# Mutating a nanobody against methionine–tRNA ligase

The target is methionine–tRNA ligase.

Target sequence: MSISYDDFKKLDLRVAKILKIEEIPGKTKIVKGEIDLGDETRDVIIGGAEFYEPEDLIGKTVIVVANLEPKKMAGVESNAMLLAADVNDKPFWLSVDPKVEPGTQIK

Starting nanobody, numbered sequentially along the chain: QLQLVESGGGLVQAGGSMRLSCAASGSISGYYMGWHRQAPGKQRELVAAIDDDGTEYDDSVKGRFTISRDNTKNTVYLQMNSLKVEDTAVYYCARANSWNYYFDYWGQGTQVTVSS

Computed backbone of the complex, before any changes:
């Protein structure tokens, strides 16, 4: 099924950088990430925590959708999501050249 | 494609009990599963969820509702006790994506009506 370009433009896609990773008490598959979006930092929920160490994630340049409706999970509110290739329920995080500044719009 | 089919809804008197079932056409093991409800003119809301780490409940149903699952039957349950008129809604079963935890798969819903 096709979508219009106007539908695609509804997505606020941005480059971000993961600044910090914090464990969520009682959760083994999700962590709290703090991401740099250029003009702001934001907390997000990051799944797939069973596949990656914090040092694999901290400093990584990632692609996010920044305009999702808020979701609260395990006491953490999140309104953005990292984009990944989904390979057998394992996320392979999308990235760009790290010299691209956080907050840069994706088209 | 994963299909989810809810059953067990109907009419019940306030203070009564009801058990909902959600049969999945594929595996639910290792997934975040949820029961949502939508009352007329209201937004759909998550009322209970279950994954490998445990269960979660909306404050409005804590102590009254219990989510459980049987991975060998690929079935999720919602035990609803001490039902109130405000629990009247269509109840939906859903399965979330395993790493972003957004619900991708939804059942068609089952009506629960609580009369005074």
């Amino acid at each position: 099924m096709s979508i219009s370009y106007d539908d695609f433009k509804k997505l606020d896609l941005r480059v971000a950088k993961i600044l910090k990773i914090e464990e969520i008490p009682g959760k083994t598959k999700i962590v709290k990430g703090e991401i740099d979006l250029g003009d702001e930092t934001r907390d997000v929920i990051i799944g797939g925590a069973e596949f990656y160490e914090p040092e694999d994630l901290i400093g990584k340049t990632v692609i996010v959708v920044a305009n999702l409706e808020p979701k609260k999970m395990a006491g953490v509110e999140s309104n953005a999501m990292l984009l990944a290739a989904d390979v057998n329920d394992k996320p392979f995080w999308l990235s760009v050249d790290p010299k691209v500044e956080p907050g840069t719009q994706i088209k | 494609q994963l299909q989810l089919v809810e059953s067990g809804g109907g009419l019940v008197q306030a203070g009564g009990s009801m058990r909902l079932s959600c049969a999945a056409s594929g595996s639910i093991s290792g997934y975040y599963m949820g029961w949502h409800r939508q009352a007329p003119g209201k937004q759909r809301e998550l009322v209970a969820a279950i994954d490998d780490d445990g269960t979660e409940y909306d404050d409005s149903v804590k102590g009254r509702f219990t989510i459980s699952r049987d991975n060998t039957k690929n079935t999720v349950y919602l035990q609803m006790n001490s039902l109130k008129v405000e629990d009247t809604a269509v109840y939906y079963c859903a399965r979330a994506n395993s790493w972003n935890y957004y619900f991708d798969y939804w059942g068609q819903g089952t009506q629960v009506t609580v009369s005074s």

Every structure and binding outcome here is a prediction, with nothing measured.

## Asp53Gly

Asp53, in the nanobody's CDR2, rests against target Lys27 and Thr28 and hydrogen-bonds to the threonine's side chain and backbone. Glycine is strongly disfavored by the calculation. It makes only a backbone hydrogen bond to target Gly26, and contacts in CDR1 and CDR3 also lapse. The Thr28 bonds probably help seat the whole binder.

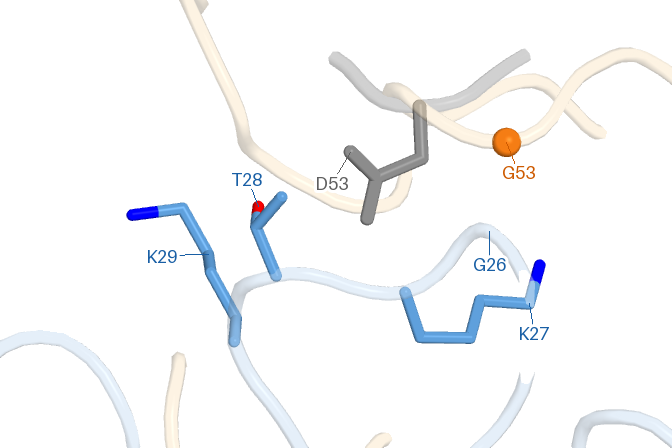
Asp53Gly beside target Gly26 to Lys29, with the old side chain in gray, the new residue in orange and the target in blue. In every panel, a dashed line is a polar contact in that particular model; the discussion ignores those that don't recur across predictions.

## Tyr31His

Tyr31 in CDR1 hydrogen-bonds to target Asp89. The calculation is essentially indifferent to histidine, so the starting sequence remains the running best. His31 only grazes Asp89, and binder Ser98 loses its bond to that residue's backbone. Neither bond seems essential in this background.

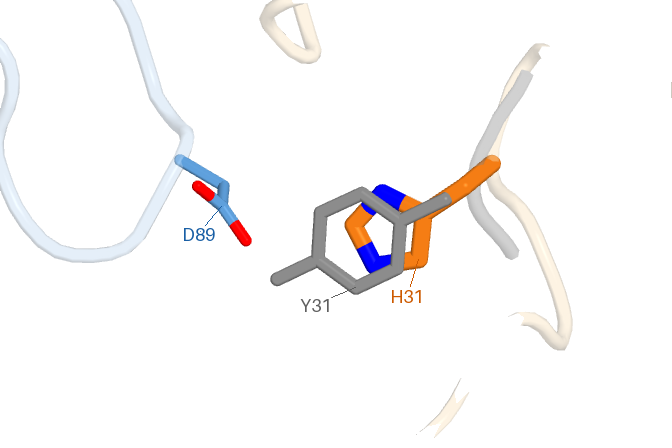
Tyr31His beside target Asp89.

## Asp53Leu

Leucine replaces the aspartate that hydrogen-bonds to target Thr28. This is computed to be highly unfavorable. The pose shifts, Leu53 lies against target Gly26 and Lys27, and binder Asp52 and Glu56 lose their salt bridges to target Lys29 and Lys27. Similar bulk apparently cannot replace the carboxylate.

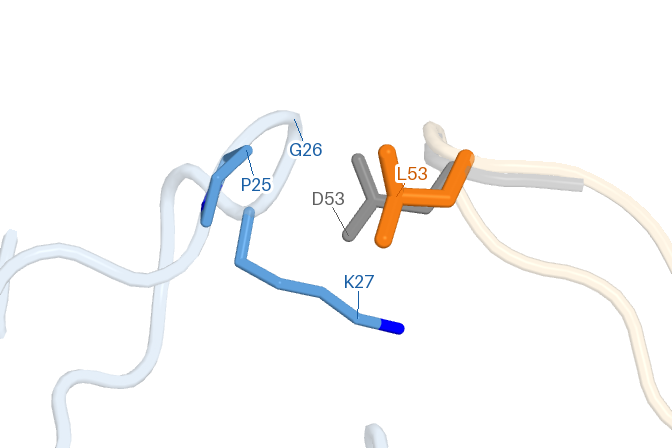
Asp53Leu near target Pro25, Gly26 and Lys27, with the old binder laid onto the new pose.

## Trp99Tyr

Trp99 in CDR3 contacts target Gly47, Ala84, Asp86, Pro91 and Trp93, hydrogen-bonding to Asp86 and, backbone to backbone, to Gly47. Tyrosine is disfavored by the calculation. It keeps both bonds and leans on target Asp86, Lys90 and Pro91, while binder Ser98 loses some contact with target Asp89. The phenol may fit this site less well, though the contacts do not settle why.

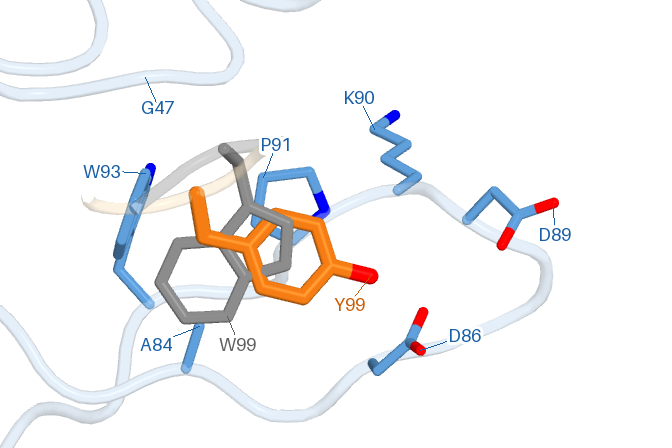
Trp99Tyr among target Gly47, Ala84, Asp86, Lys90, Pro91 and Trp93.

## Tyr32Glu

Tyr32 in CDR1 lies against target Met73. Glutamate here is computed to be unfavorable. It finds no lasting partner, and binder Asp53 trades its Thr28 contacts for a salt bridge to target Lys27. A charged group is probably a poor neighbor for the nonpolar methionine.

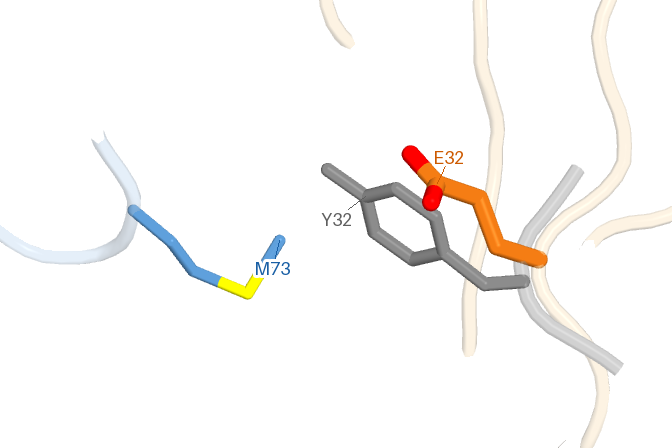
Tyr32Glu beside target Met73.

## Asp53Tyr

This design puts tyrosine where Asp53 meets target Lys27 and Thr28. The calculation disfavors it heavily. Tyr53 covers target Gly26 to Thr28 and still hydrogen-bonds to the threonine, but loses the bond to its backbone. The pose shifts and contacts drop out in all three CDRs, suggesting that the ring is accommodated at their expense.

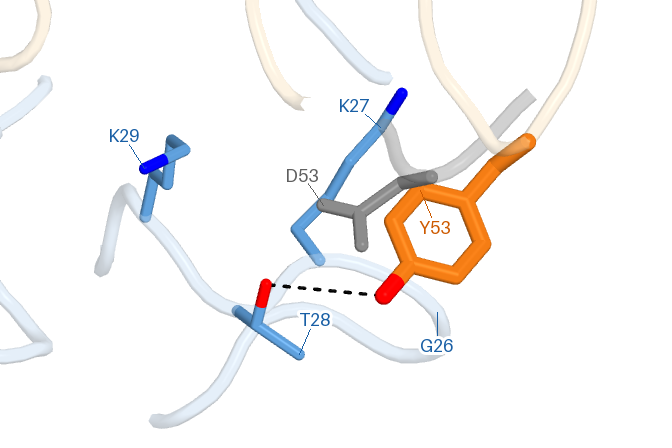
Asp53Tyr beside target Gly26 to Lys29.

## Tyr32Leu

Leucine takes the place of the CDR1 ring that rests on target Met73. The result is computed to be unfavorable. Leu32 hardly reaches the methionine, while binder Glu56 loses its salt bridge and Trp99 its bond to target Asp86. In this setting the shorter side chain seems to leave the packing loose.

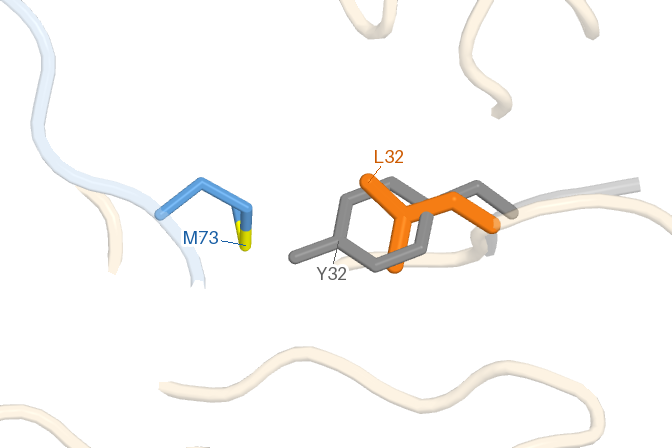
Tyr32Leu beside target Met73.

## Asp53Trp

Tryptophan replaces Asp53, the hydrogen-bonding partner of target Thr28. The mutation is strongly disfavored by the calculation. Trp53 contacts target Gly26 and Lys27 and bonds to the Gly26 backbone, but the binder's two links to target Lys29 disappear. With tiny, aliphatic and aromatic replacements all costly, this loop likely needs aspartate's compact polar geometry.

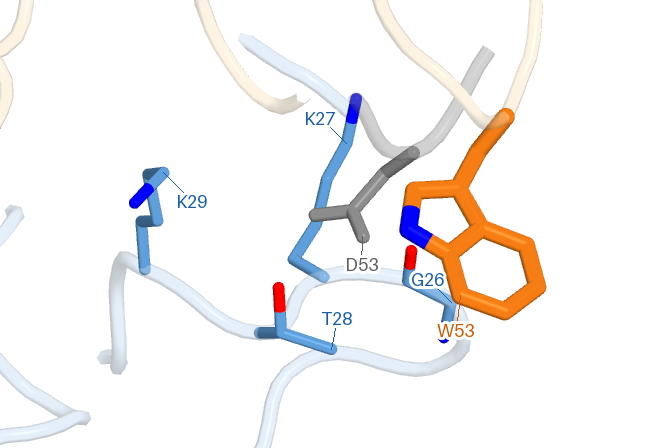
Asp53Trp beside target Gly26 to Lys29.

## Trp99Asn

Asparagine replaces the tryptophan that spans target Gly47, Ala84, Asp86, Pro91 and Trp93. This design is favored by the calculation and becomes the running best. Asn99 keeps the Gly47 backbone bond and the Pro91 contact, and binder Tyr102 gains a bond to the backbone of target Glu69.

That gain also came with Trp99Tyr, so it cannot alone explain the result, and binder Ser98 and Asn100 actually lose contacts. Perhaps a small polar residue lets CDR3 settle more comfortably than either aromatic does.

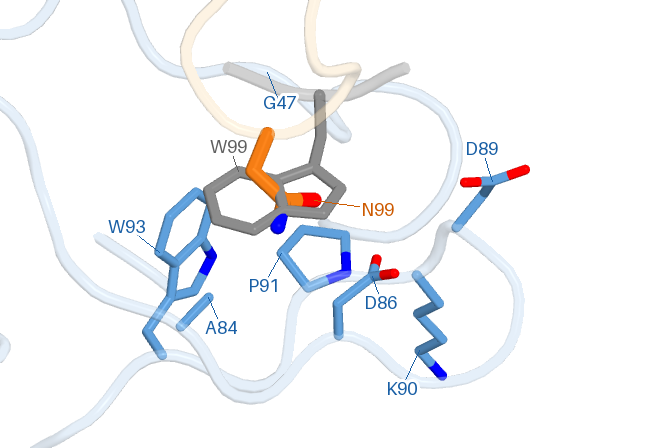
Trp99Asn among target Gly47, Ala84, Asp86, Pro91 and Trp93.

## Tyr101Pro

With Asn99 carried forward, Tyr101 in CDR3 touches target Ile30, Gly47 and Met73, and its backbone bonds to target Lys71. Proline is computed to be very unfavorable. It contacts target Ile45 and Met73 in a shifted pose that lacks the Lys71 bond and both links to target Lys29. Losing the aromatic ring and constraining the backbone may both contribute.

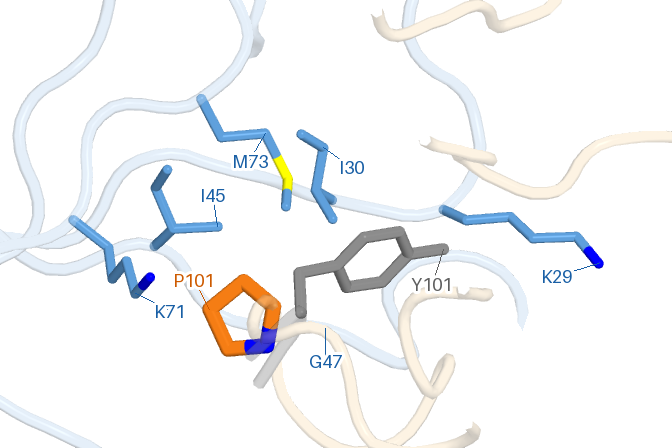
Tyr101Pro among target Ile30, Ile45, Gly47, Lys71 and Met73.

## Tyr101Lys

The same tyrosine, lying against target Ile30 and Met73, becomes lysine. The calculation strongly disfavors this design. No reliable pose emerges, so there are no contacts to interpret, but a charge would plausibly be costly on this nonpolar patch.

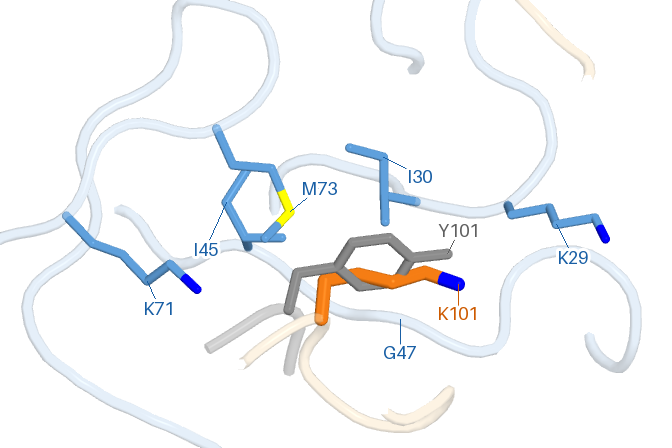
Tyr101Lys with target Ile30, Ile45, Lys71 and Met73.

## Asp51Glu

Asp51 in CDR2 forms a salt bridge with target Lys27. Lengthening it to glutamate is computed to be unfavorable. Glu51 loses the bridge and merely brushes target Lys29. Since the charge is unchanged, the carboxylate's placement is probably what matters.

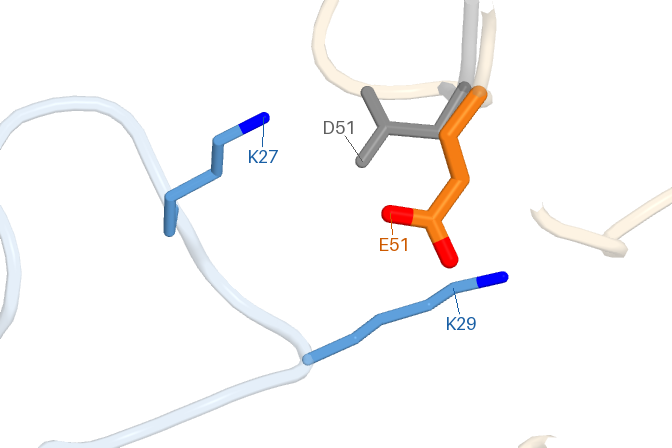
Asp51Glu near target Lys27 and Lys29.

## Tyr101Asp

Aspartate replaces the CDR3 tyrosine that contacts target Ile30, Gly47 and Met73. It is disfavored by a wide margin in the calculation. Asp101 retains the backbone bond to target Lys71 and touches Met73, but leaves Ile30 and Gly47, while binder Asp53 loosens its hold on target Thr28. All three replacements point toward a need for the ring's broad nonpolar surface.

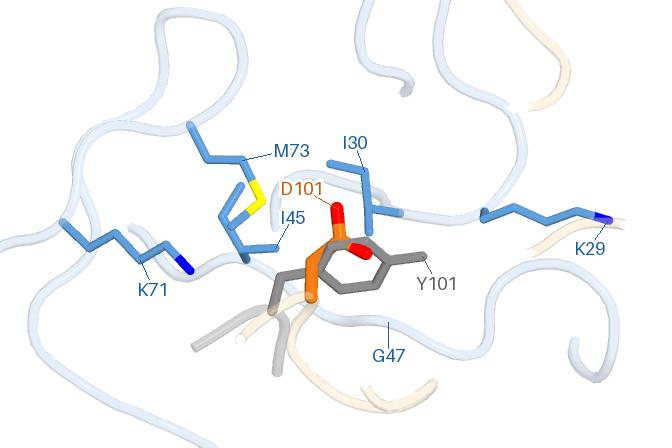
Tyr101Asp among target Ile30, Gly47, Lys71 and Met73.

## Tyr31Val

In the running best, Tyr31 both hydrogen-bonds to target Asp89 and rests against it. The calculation disfavors valine, which makes no persistent target contact. Histidine was tolerated earlier, so some reach or polarity may be enough, although that comparison had Trp99 in place.

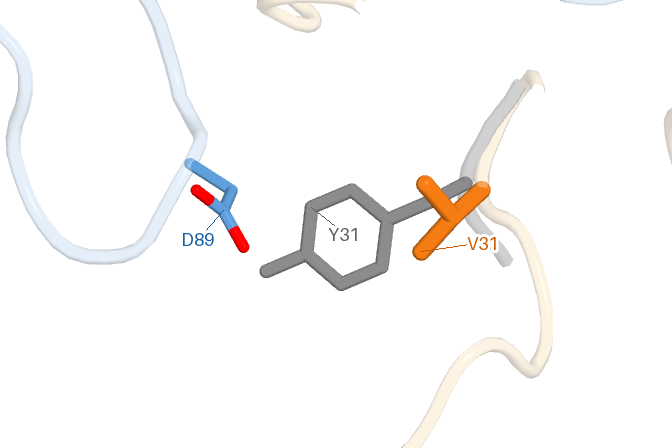
Tyr31Val beside target Asp89.

## Tyr32Leu with Asn99 present

Leucine again replaces the tyrosine against target Met73, now in the Asn99 background. It is computed to be favorable, making Tyr32Leu/Trp99Asn the running best. Both Leu32 and binder Phe103 now nestle against Met73. The backbone bond to target Lys71 passes from binder Tyr101 to Asn100, and binder Glu56 loses its salt bridge.

The same mutation was disfavored alongside Trp99, so its value depends on position 99. The smaller residue there may let CDR1 and CDR3 close around the methionine.

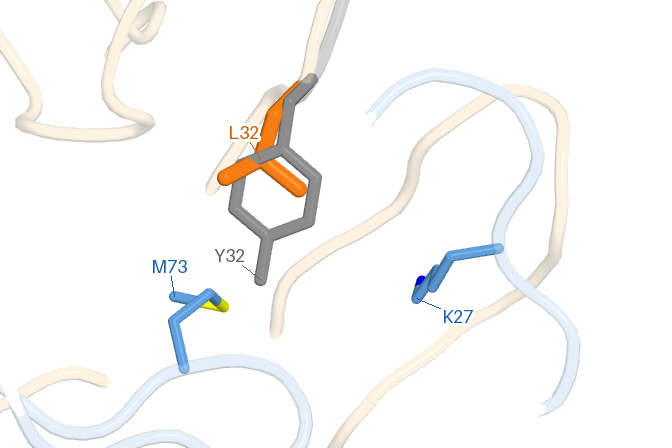
Tyr32Leu with target Lys27 and Met73.

## Asp51Pro

In the double mutant, proline replaces Asp51, which still pairs with target Lys27. This is computed to be highly unfavorable, and the binder cannot be placed with confidence. Proline removes the charge and may also distort the CDR2 backbone.

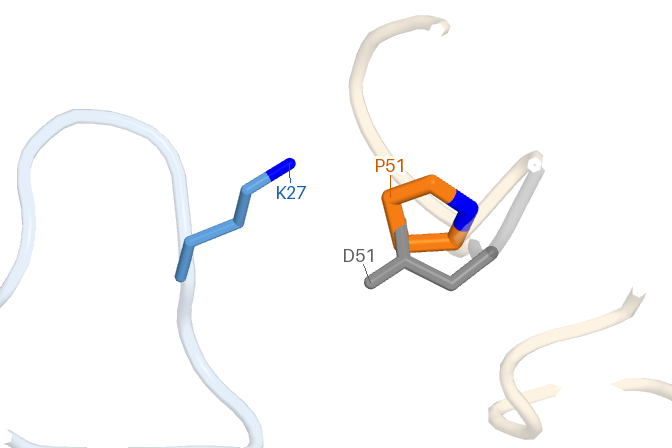
Asp51Pro with target Lys27.

## Glu56Val

Glu56 in CDR2 now hydrogen-bonds to the backbone of target Ala74. Valine is sharply disfavored by the calculation. It has no stable target contact, binder Phe103 leaves target Met73, and Asn99 loses a bond to target Asp86 that it makes in the running best. The long polar side chain probably steadies the binder next to Met73.

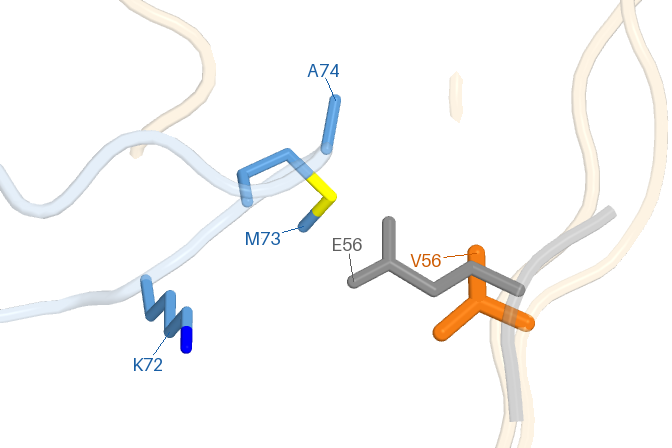
Glu56Val near target Lys72, Met73 and Ala74.

## Tyr102Val

Tyr102 in CDR3 lies against target Leu68 and Lys71 and bonds to the Glu69 backbone. The calculation finds valine unfavorable. Val102 only skims target Leu68 and Met81, and binder Asn99 and Asn100 lose their bonds to target Asp86 and Lys71. Valine appears too short for this surface and has no hydroxyl to offer.

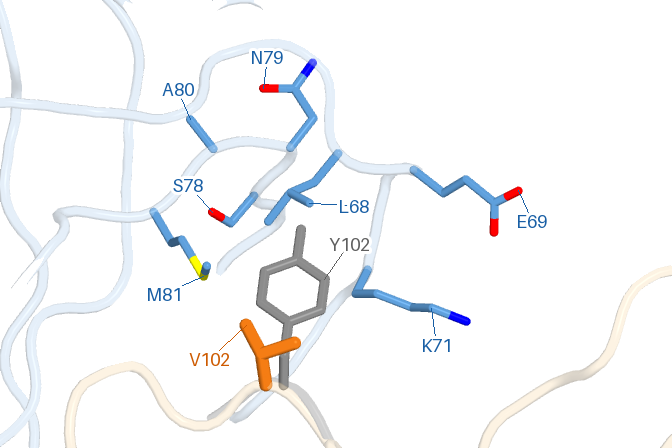
Tyr102Val among target Leu68, Glu69, Lys71 and Met81.

## The resulting design and what the target wants

The overall best is Tyr32Leu/Trp99Asn, which the calculation strongly favors over the start and models with a confident interface.

Final sequence: QLQLVESGGGLVQAGGSMRLSCAASGSISGYLMGWHRQAPGKQRELVAAIDDDGTEYDDSVKGRFTISRDNTKNTVYLQMNSLKVEDTAVYYCARANSNNYYFDYWGQGTQVTVSS

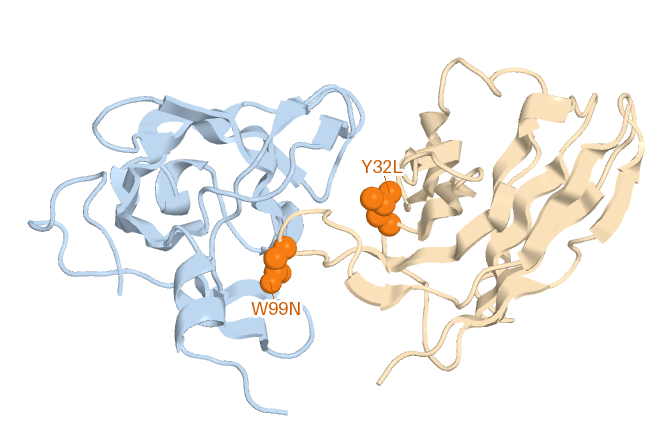
The final complex, with the target in pale blue, the binder in pale orange and the Tyr32Leu/Trp99Asn side chains as orange spheres.

The predictions favor an acidic CDR2 facing the target's Lys27–Thr28–Lys29 loop. Binder Asp51 pairs with Lys27, Asp53 hydrogen-bonds to Thr28, and Asp52, which was never varied, pairs with Lys29. Binder Glu56 supplies the polar reach to target Ala74.

On the target's nonpolar surfaces, they favor binder Tyr101 against Ile30, Ile45 and Met73, and binder Tyr102 against Leu68. Binder Tyr31 reaches target Asp89, though histidine is tolerated in the starting background. At binder position 99, compact, polar asparagine is preferred to either aromatic, and with it present leucine at 32 is preferred against Met73.

The calculations argue against glycine or hydrophobic bulk at 53, lengthening or removing the acid at 51, charge at 32 or 101, proline at 101, and valine at 31, 56 or 102. They also suggest that more contacts need not mean better predicted binding, and that a rejected mutation can deserve another look once the surrounding interface changes.